Student: Which surface of the target does this antibody Fv cover?

Tutor: The target is the outer membrane protein assembly factor BamE from Rufibacter. The Fv covers the helices and loops near the start of its sequence and part of the adjoining strands, a surface that mixes hydrophobic and charged side chains. All the structures and binding outcomes we discuss are computed, not measured.

Student: The target sequence is: MADIRLQLVGLKEGDVRKLFGKPDTEELMERSQKIYIYFITPGPKCSPTPATQPGKKEALAIRLDALGNVREANVFVE

The starting design is: VH: QVQLKQSGAELVRPGASVKLSCKASGYTFSLAFMNWLKKRPGQGLEWIARIFPDSGGTYYNENFKDKATLTAEKSSSNVYMQLSSLTSEDSAVYFCARTKINVKRFLAIILDVWGTGTTVTVSS VL: DIVMTQSQKFMSTSGGDRVSITCKTSQNAHYGLAWFQQKPGQSPKLLIYSASNRHTGVSDRFTGSGSGTEFIFTISYAQSEDLADYFCHQNAQPELTFGAGTKLELK

The predicted pose of the binder on its target:
């Protein structure tokens, strides 16, 4: 399956909410921009011990401009 | 069964406009992207634009943003592409093609189903 | 834009042999590459997505491999029904681009 991130450019804020629901986190940025964060995977599979990299999560970060247009989408690891 | 049925062949004069249609069935129309593509003989495919039918949100290839306009009609599951100011260089077969979205996996299958194509011939 | 290069415009086969088609990209496409088949008078059909994944209903005679800037599409046992254009496409950027195609002729 292809990565959806590159197809999100050009969507509106409402489209993002309809596709993915309410964001897990919403961060305000300068000049009335926003970042919606959606956690993609839960923490480490079958390895929740403190001695491993516990709690590492992949997240989709969607940046919305002041007009509510998606300008970029990136995956990051906490 | 997913199907994309495109409108019939068009014979048009230079300088005119034409509106092509693509009717979707067999899936949730409003929650997948629809793309339009151009194929001329001896050339590779060119991607024109995509539309998200739920909102009408669009993203255009820069080379086509003064040529093509995409719209969607959710009630009839139709996507349209209007081509303006036609010249002989616009003579081509035009395809619509779906990009399927898996929202839970944050994945897409890009251009997974194609329409039958519409031939546009611009006479001089 | 990522330029897609298929160096072979035509390929001939006598049937039953292995056919490989190469697609090169001008920039790193990672795994964002697909292969399409288009038979004369028909619309394109998705065969391979994400470099190596077969789309639903696609014969296991068709395989894809590679990553980055060089990708290979292989037909393990070419049959007369495989007469078609084969083209690659990248989706590693928001703007989609395509190879010019390789025409497979069975003779």
């Amino acid at each position: 399956m292809a990565d959806i991130r590159l197809q999100l450019v050009g969507l509106k804020e409402g489209d993002v909410r309809k596709l993915f629901g309410k964001p897990d986190t919403e961060e305000l940025m300068e000049r009335s921009q926003k970042i919606y964060i959606y956690f993609i995977t839960p923490g480490p599979k079958c390895s929740p011990t403190p001695a491993t990299q516990p709690g590492k999560k992949e997240a989709l970060a969607i940046r919305l401009d002041a007009l509510g247009n998606v300008r970029e989408a990136n995956v990051f690891v906490e | 069964q997913v199907q994309l049925k495109q409108s019939g062949a068009e014979l048009v004069r230079p300088g005119a406009s034409v509106k092509l249609s693509c009717k979707a069935s067999g899936y949730t129309f409003s929650l997948a992207f629809m793309n339009w593509l151009k194929k001329r003989p001896g050339q590779g495919l060119e991607w024109i634009a995509r539309i998200f039918p739920d909102s009408g949100g669009t993203y255009y290839n820069e080379n086509f943003k003064d040529k093509a306009t995409l719209t969607a009609e959710k009630s009839s599951s139709n996507v349209y592409m209007q081509l303006s100011s036609l010249t002989s260089e616009d003579s081509a077969v035009y395809f619509c093609a779906r990009t399927k979205i898996n929202v839970k996996r944050f994945l897409a299958i890009i251009l997974d189903v194609w329409g039958t194509g519409t031939t546009v011939t611009v006479s001089s | 834009d990522i330029v897609m290069t298929q160096s072979q415009k035509f390929m001939s086969t006598s049937g039953g042999d292995r056919v490989s088609i190469t697609c090169k990209t001008s920039q790193n496409a990672h795994y964002g590459l697909a292969w399409f088949q288009q038979k004369p008078g028909q619309s394109p059909k998705l065969l391979i997505y994400s470099a190596s994944n077969r789309h639903t209903g696609v014969s296991d005679r068709f395989t894809g491999s590679g990553s980055g800037t060089e990708f290979i599409f292989t037909i393990s046992y070419a049959q007369s029904e495989d007469l078609a254009d084969y083209f690659c496409h990248q989706n590693a950027q928001p703007e989609l681009t395509f190879g010019a195609g390789t025409k497979l002729e069975l003779k």

Tutor: Binder residues carry HC for heavy chain or LC for light chain, and residues without a prefix belong to the target. Numbering runs sequentially along each chain, not by an antibody scheme.

Student: What does HC F106P do, in CDR-H3?

Tutor: It is predicted to weaken binding. The phenylalanine rests against F20, Y38, I40 and L60, a hydrophobic patch where helix meets strands. With proline, the binder cannot be placed reliably. Proline removes the aromatic ring and constrains the backbone, and either could be responsible.

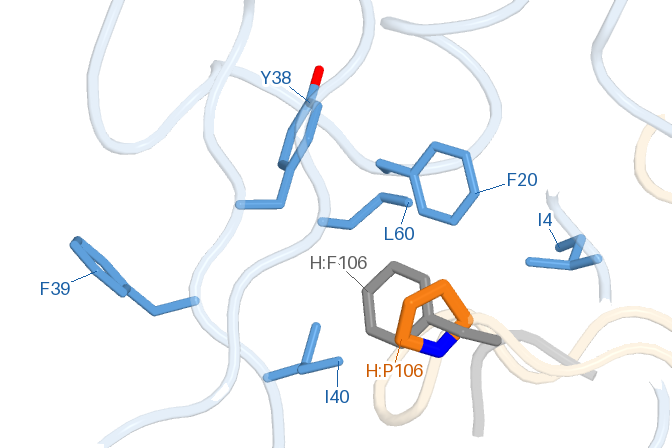
HC F106P near target F20, Y38, I40 and L60, with the old side chain gray, the new one orange and target residues blue. Here and below, any dashes link polar atoms that lie close in one sampled model; a bond that most other predictions lack is treated as absent in the text.

Student: And HC L107I together with LC S50N/P94A?

Tutor: Predicted binding is essentially unchanged, so the starting design remains the current lead. LC N50 keeps the serine's hydrogen bonds to the backbone of M1 and A2. HC I107 leaves M1 and only grazes A2 and I4, while LC A94 gives up most of the proline's packing on L6 and V9. HC L31 gains contact with K18, so losses and gains may offset each other.

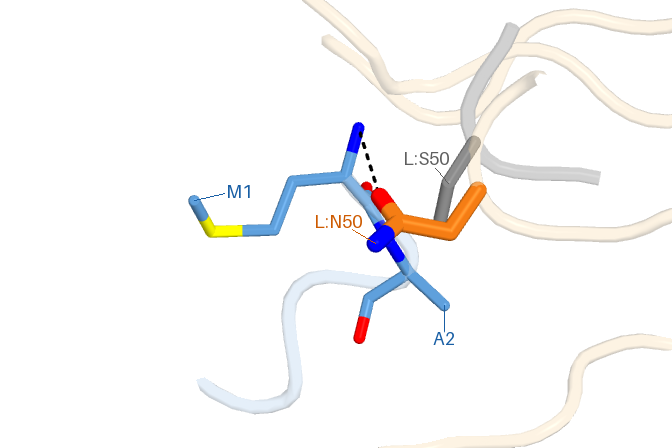
LC S50N beside target M1 and A2.

Student: How does HC D54E fare, in CDR-H2?

Tutor: The modelled interface improves, and this candidate becomes the current lead. Both acids lie against K18 and form a salt bridge with it. Glutamate's extra methylene may let the charges meet more comfortably, though the contacts themselves show no difference.

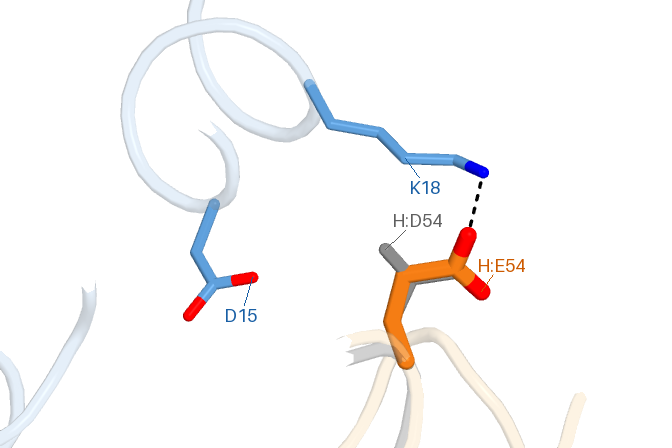
HC D54E with target D15 and K18.

Student: What about HC V103R/L111M with LC Q93G?

Tutor: Predicted binding is much weaker, and no dependable arrangement of the complex emerges. In the current lead, HC V103 sits against L19 and F20, LC Q93 brushes L6 and Q7, and HC L111 has no consistent target contact. Placing a charge on hydrophobic surface is a plausible cause, but these swaps are not separated here.

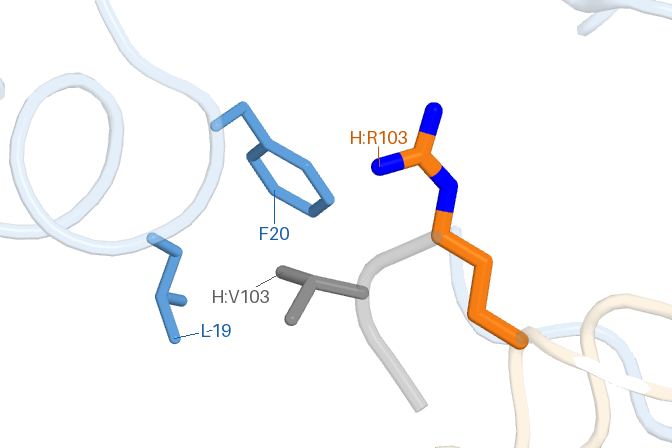
HC V103R laid onto the earlier design's pose, beside target L19 and F20.

Student: Does the framework swap LC Y49L change anything?

Tutor: Predicted binding stays about level, and the swap is not kept. Tyrosine and leucine both just skim A2, which suggests that this ring contributes little to the interface.

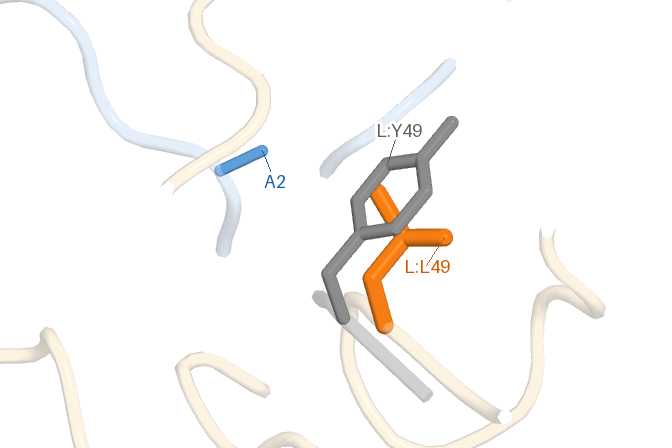
LC Y49L next to target A2.

Student: What happens with HC R50Q, in CDR-H2?

Tutor: The modelled interface deteriorates. Arginine hydrogen-bonds to the backbone of L6, Q7 and V9, and also bonds to and packs against Q7 itself. Glutamine hardly reaches Q7, and both HC Y59 and LC P94 lose their packing on V9. The shorter side chain probably cannot replace arginine's reach and spread of hydrogen-bond donors.

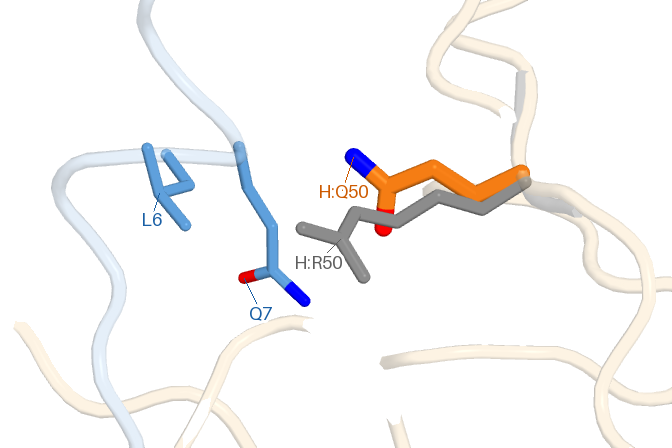
HC R50Q near target L6 and Q7, with the old binder laid onto the new pose.

Student: And HC I109F, in CDR-H3?

Tutor: It is predicted to impair binding severely, leaving the binder's placement uncertain. The isoleucine has no lasting contact with the target, so lost contacts don't explain this. A bulky ring might disturb the shape of the loop that presents its neighbours.

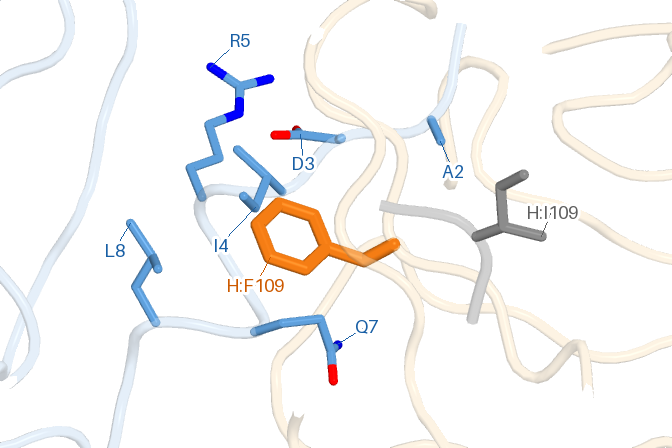
HC I109F laid onto the earlier design's pose, near target residues including I4, Q7 and L8.

Student: What does HC F52I do?

Tutor: Predicted binding is reduced. This CDR-H2 phenylalanine spans L11, D15 and L19, whereas isoleucine reaches only L11. HC F33 picks up L19, but HC R50 loses packing and a hydrogen bond at Q7. The site seems to need the ring's breadth as well as its hydrophobicity.

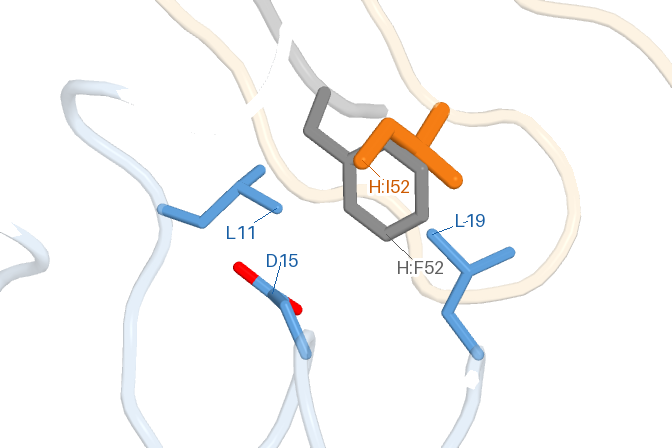
HC F52I with target L11, D15 and L19.

Student: How about HC F106K?

Tutor: Predicted binding is weaker, and the complex has no trustworthy geometry. Lysine is long and flexible, but its charged tip is probably a poor substitute for a ring against F20, Y38, I40 and L60. Taken with the proline result, this points to the loss of aromatic packing.

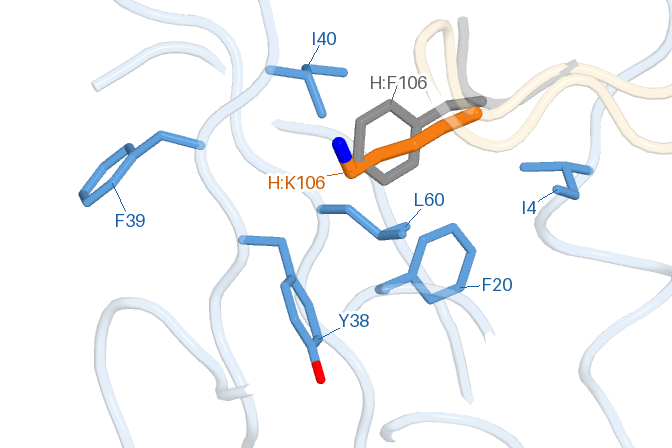
HC F106K near target F20, Y38, I40 and L60.

Student: What comes of HC A108I, in the same loop?

Tutor: It is predicted to strengthen binding, and joins HC D54E in the current lead. Alanine contacts only I4, while isoleucine extends to Q7 and L8, apparently filling spare room along the helix. Elsewhere, HC S55 meets K12, HC F106 meets I4, and LC N91 gains a backbone hydrogen bond to Q7.

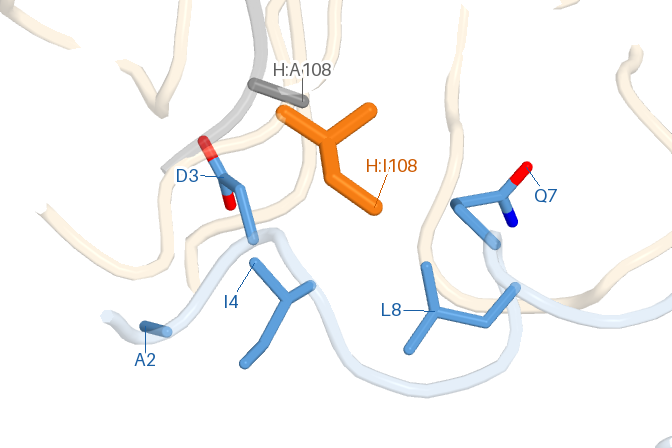
HC A108I beside target I4, Q7 and L8.

Student: And HC Y59F/I108G with LC S50D?

Tutor: This candidate is predicted to impair binding. HC G108 forms a backbone hydrogen bond with A2 but gives up the packing on I4, Q7 and L8. LC S50, which in the current lead hydrogen-bonds to D3, becomes an aspartate lying against A2, perhaps repelled by D3. HC F59 still covers V9. Either loss could matter, and neither is isolated.

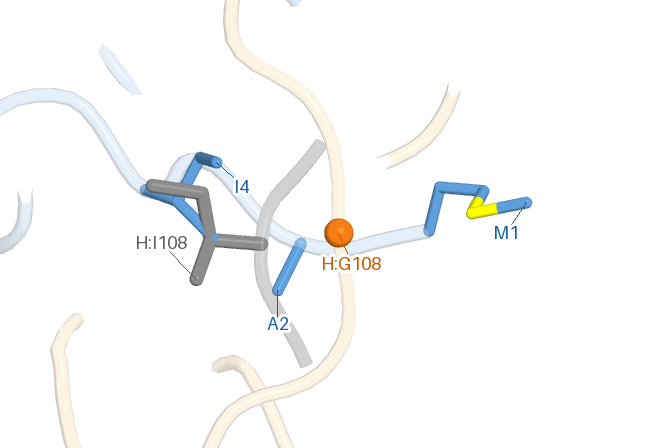
HC I108G near target M1, A2 and I4, with the old binder laid onto the new pose.

Student: What does HC V103R do by itself?

Tutor: It weakens predicted binding. Arginine keeps contact with L19 and hydrogen-bonds to the backbone of K18 and L19, but loses valine's packing on F20. Other contacts shift too, including HC F106 leaving I4. The new hydrogen bonds apparently don't repay the loss of a compact hydrophobic fit.

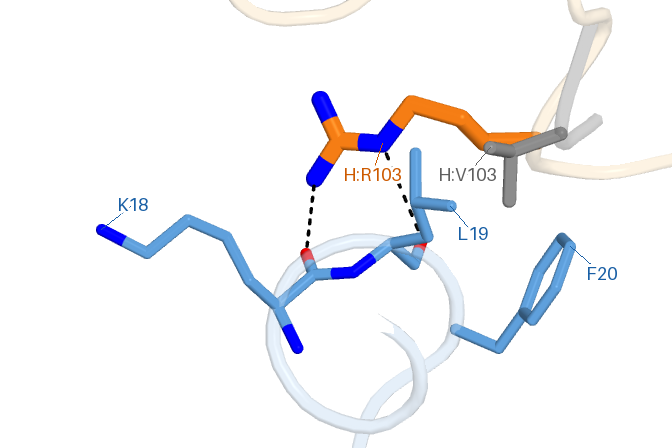
HC V103R with target K18, L19 and F20.

Student: How does HC F52E/F106H/I110S fare?

Tutor: The modelled interface deteriorates sharply, with no reliable placement of the binder. In the current lead, HC F52 covers L11, D15 and L19, HC F106 lies on the patch around F20, and HC I110 rests on Q7. All become more polar, and the glutamate would sit near the like-charged D15. Each swap's share is unknown.

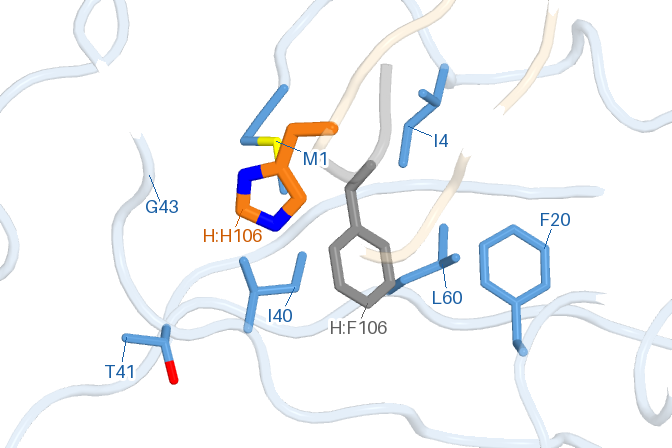
HC F106H laid onto the earlier design's pose, near target residues including F20, I40 and L60.

Student: What about HC G57S/L107K with LC N91Y?

Tutor: Predicted binding is stronger, and all these swaps enter the current lead. HC G57 only brushes G10 and K12, whereas serine hydrogen-bonds to D15. In CDR-L3, LC Y91 keeps asparagine's packing and backbone bond at Q7, and adds packing and a hydrogen bond at D3. HC K107 grazes I4 just as leucine does. Pairing hydroxyls with the target's aspartates is a likely benefit, though no single swap can take the credit.

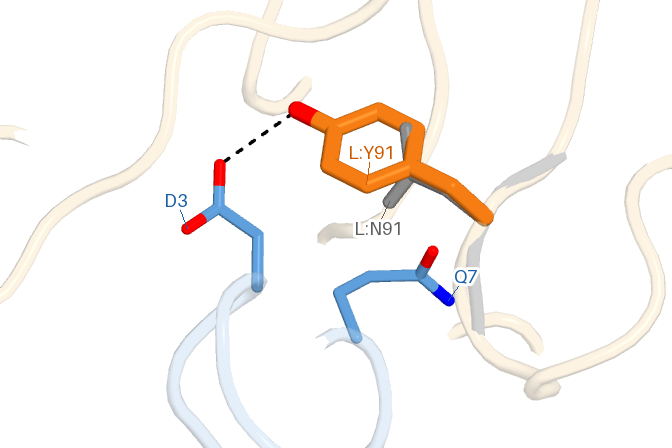
LC N91Y with target D3 and Q7, with the old binder laid onto the new pose.

Student: And HC F33L/F106L with LC H30N?

Tutor: Predicted binding is greatly reduced. In CDR-H1, HC L33 touches Q7 in place of L8 and L11. HC L106 holds F20, I40 and L60 but misses Y38, F39 and A59. In CDR-L1, LC N30 loses histidine's contact with M1, and the bond from LC Y91 to D3 also goes. The smaller side chains seem to leave several areas uncovered at once.

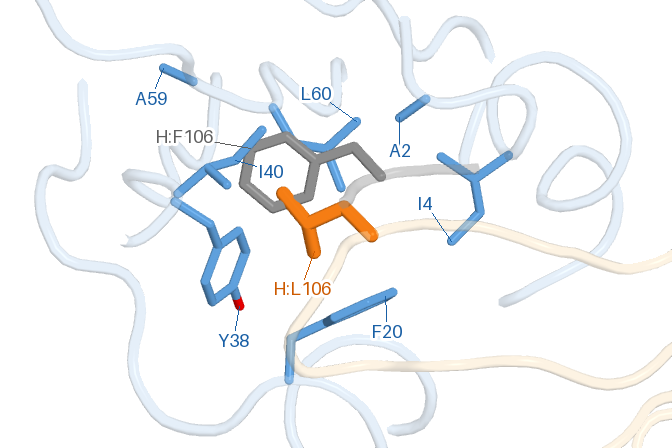
HC F106L near target F20, Y38, I40, A59 and L60.

Student: What happens with HC Y59L and LC S50N/L96T?

Tutor: Together they are predicted to weaken binding markedly. HC Y59 lies over V9 and G10, while leucine scarcely reaches V9. LC N50 lacks the serine's hydrogen bond to D3, and LC T96 loses a glancing contact with Q7. LC S50N also appears in an earlier, neutral candidate, so the cause may lie in the other swaps or in its changed surroundings.

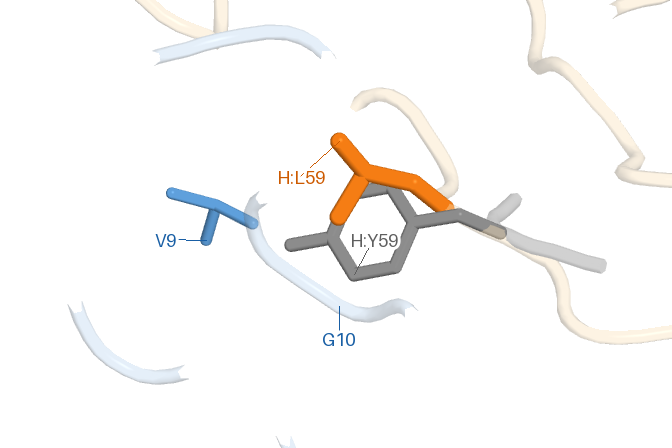
HC Y59L beside target V9 and G10.

Student: What does LC H30N do alone?

Tutor: Predicted binding is far weaker. Histidine rests against M1, while asparagine makes no persistent contact. Farther away, HC F33 loses L8 and HC F106 loses F39 and A59, despite new contacts at Q7. The histidine may help set the binder's overall seating. This swap could therefore explain much of the drop seen with HC F33L/F106L, leaving the cost of those leucines uncertain.

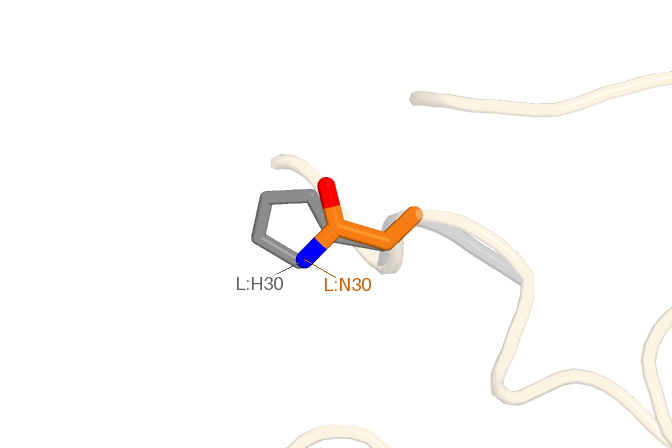
LC H30N, with the old binder laid onto the new pose and no target residue close enough to be drawn.

Student: Which design comes out best overall?

Tutor: The one carrying HC D54E/G57S/L107K/A108I and LC N91Y. Its predicted binding is much stronger than the starting design's, and its interface is modelled with confidence.

Its sequence is: VH: QVQLKQSGAELVRPGASVKLSCKASGYTFSLAFMNWLKKRPGQGLEWIARIFPESGSTYYNENFKDKATLTAEKSSSNVYMQLSSLTSEDSAVYFCARTKINVKRFKIIILDVWGTGTTVTVSS VL: DIVMTQSQKFMSTSGGDRVSITCKTSQNAHYGLAWFQQKPGQSPKLLIYSASNRHTGVSDRFTGSGSGTEFIFTISYAQSEDLADYFCHQYAQPELTFGAGTKLELK

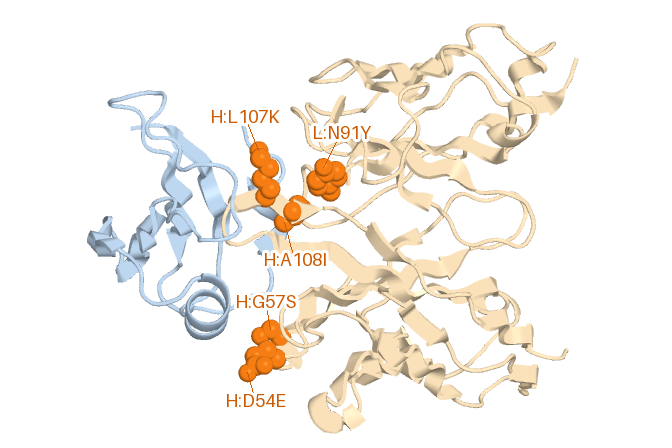
The final complex, with the target pale blue, the binder pale orange and side chains that differ from the start as orange spheres.

Student: So what does this target want from a binder?

Tutor: The predictions favor a well-filled hydrophobic centre. That means phenylalanine at HC 106 on the patch around F20, Y38, I40 and L60, another at HC 52 across L11 and L19, compact valine at HC 103, and isoleucine at HC 108 against I4 and Q7.

Around that centre, they favor polar groups with enough reach: HC R50 to the backbone near V9, and HC E54 to K18. Histidine at LC 30, against M1, is strongly preferred to asparagine. The hydroxyls of HC S57 at D15 and LC Y91 at D3, and the ring of HC Y59 over V9, also look useful, though that evidence comes from combined swaps.

They disfavor charge on the hydrophobic centre, proline at HC 106, and trimming side chains that span several target residues. Phenylalanine at HC 109 is also one to avoid, even though that position makes no steady contact with the target.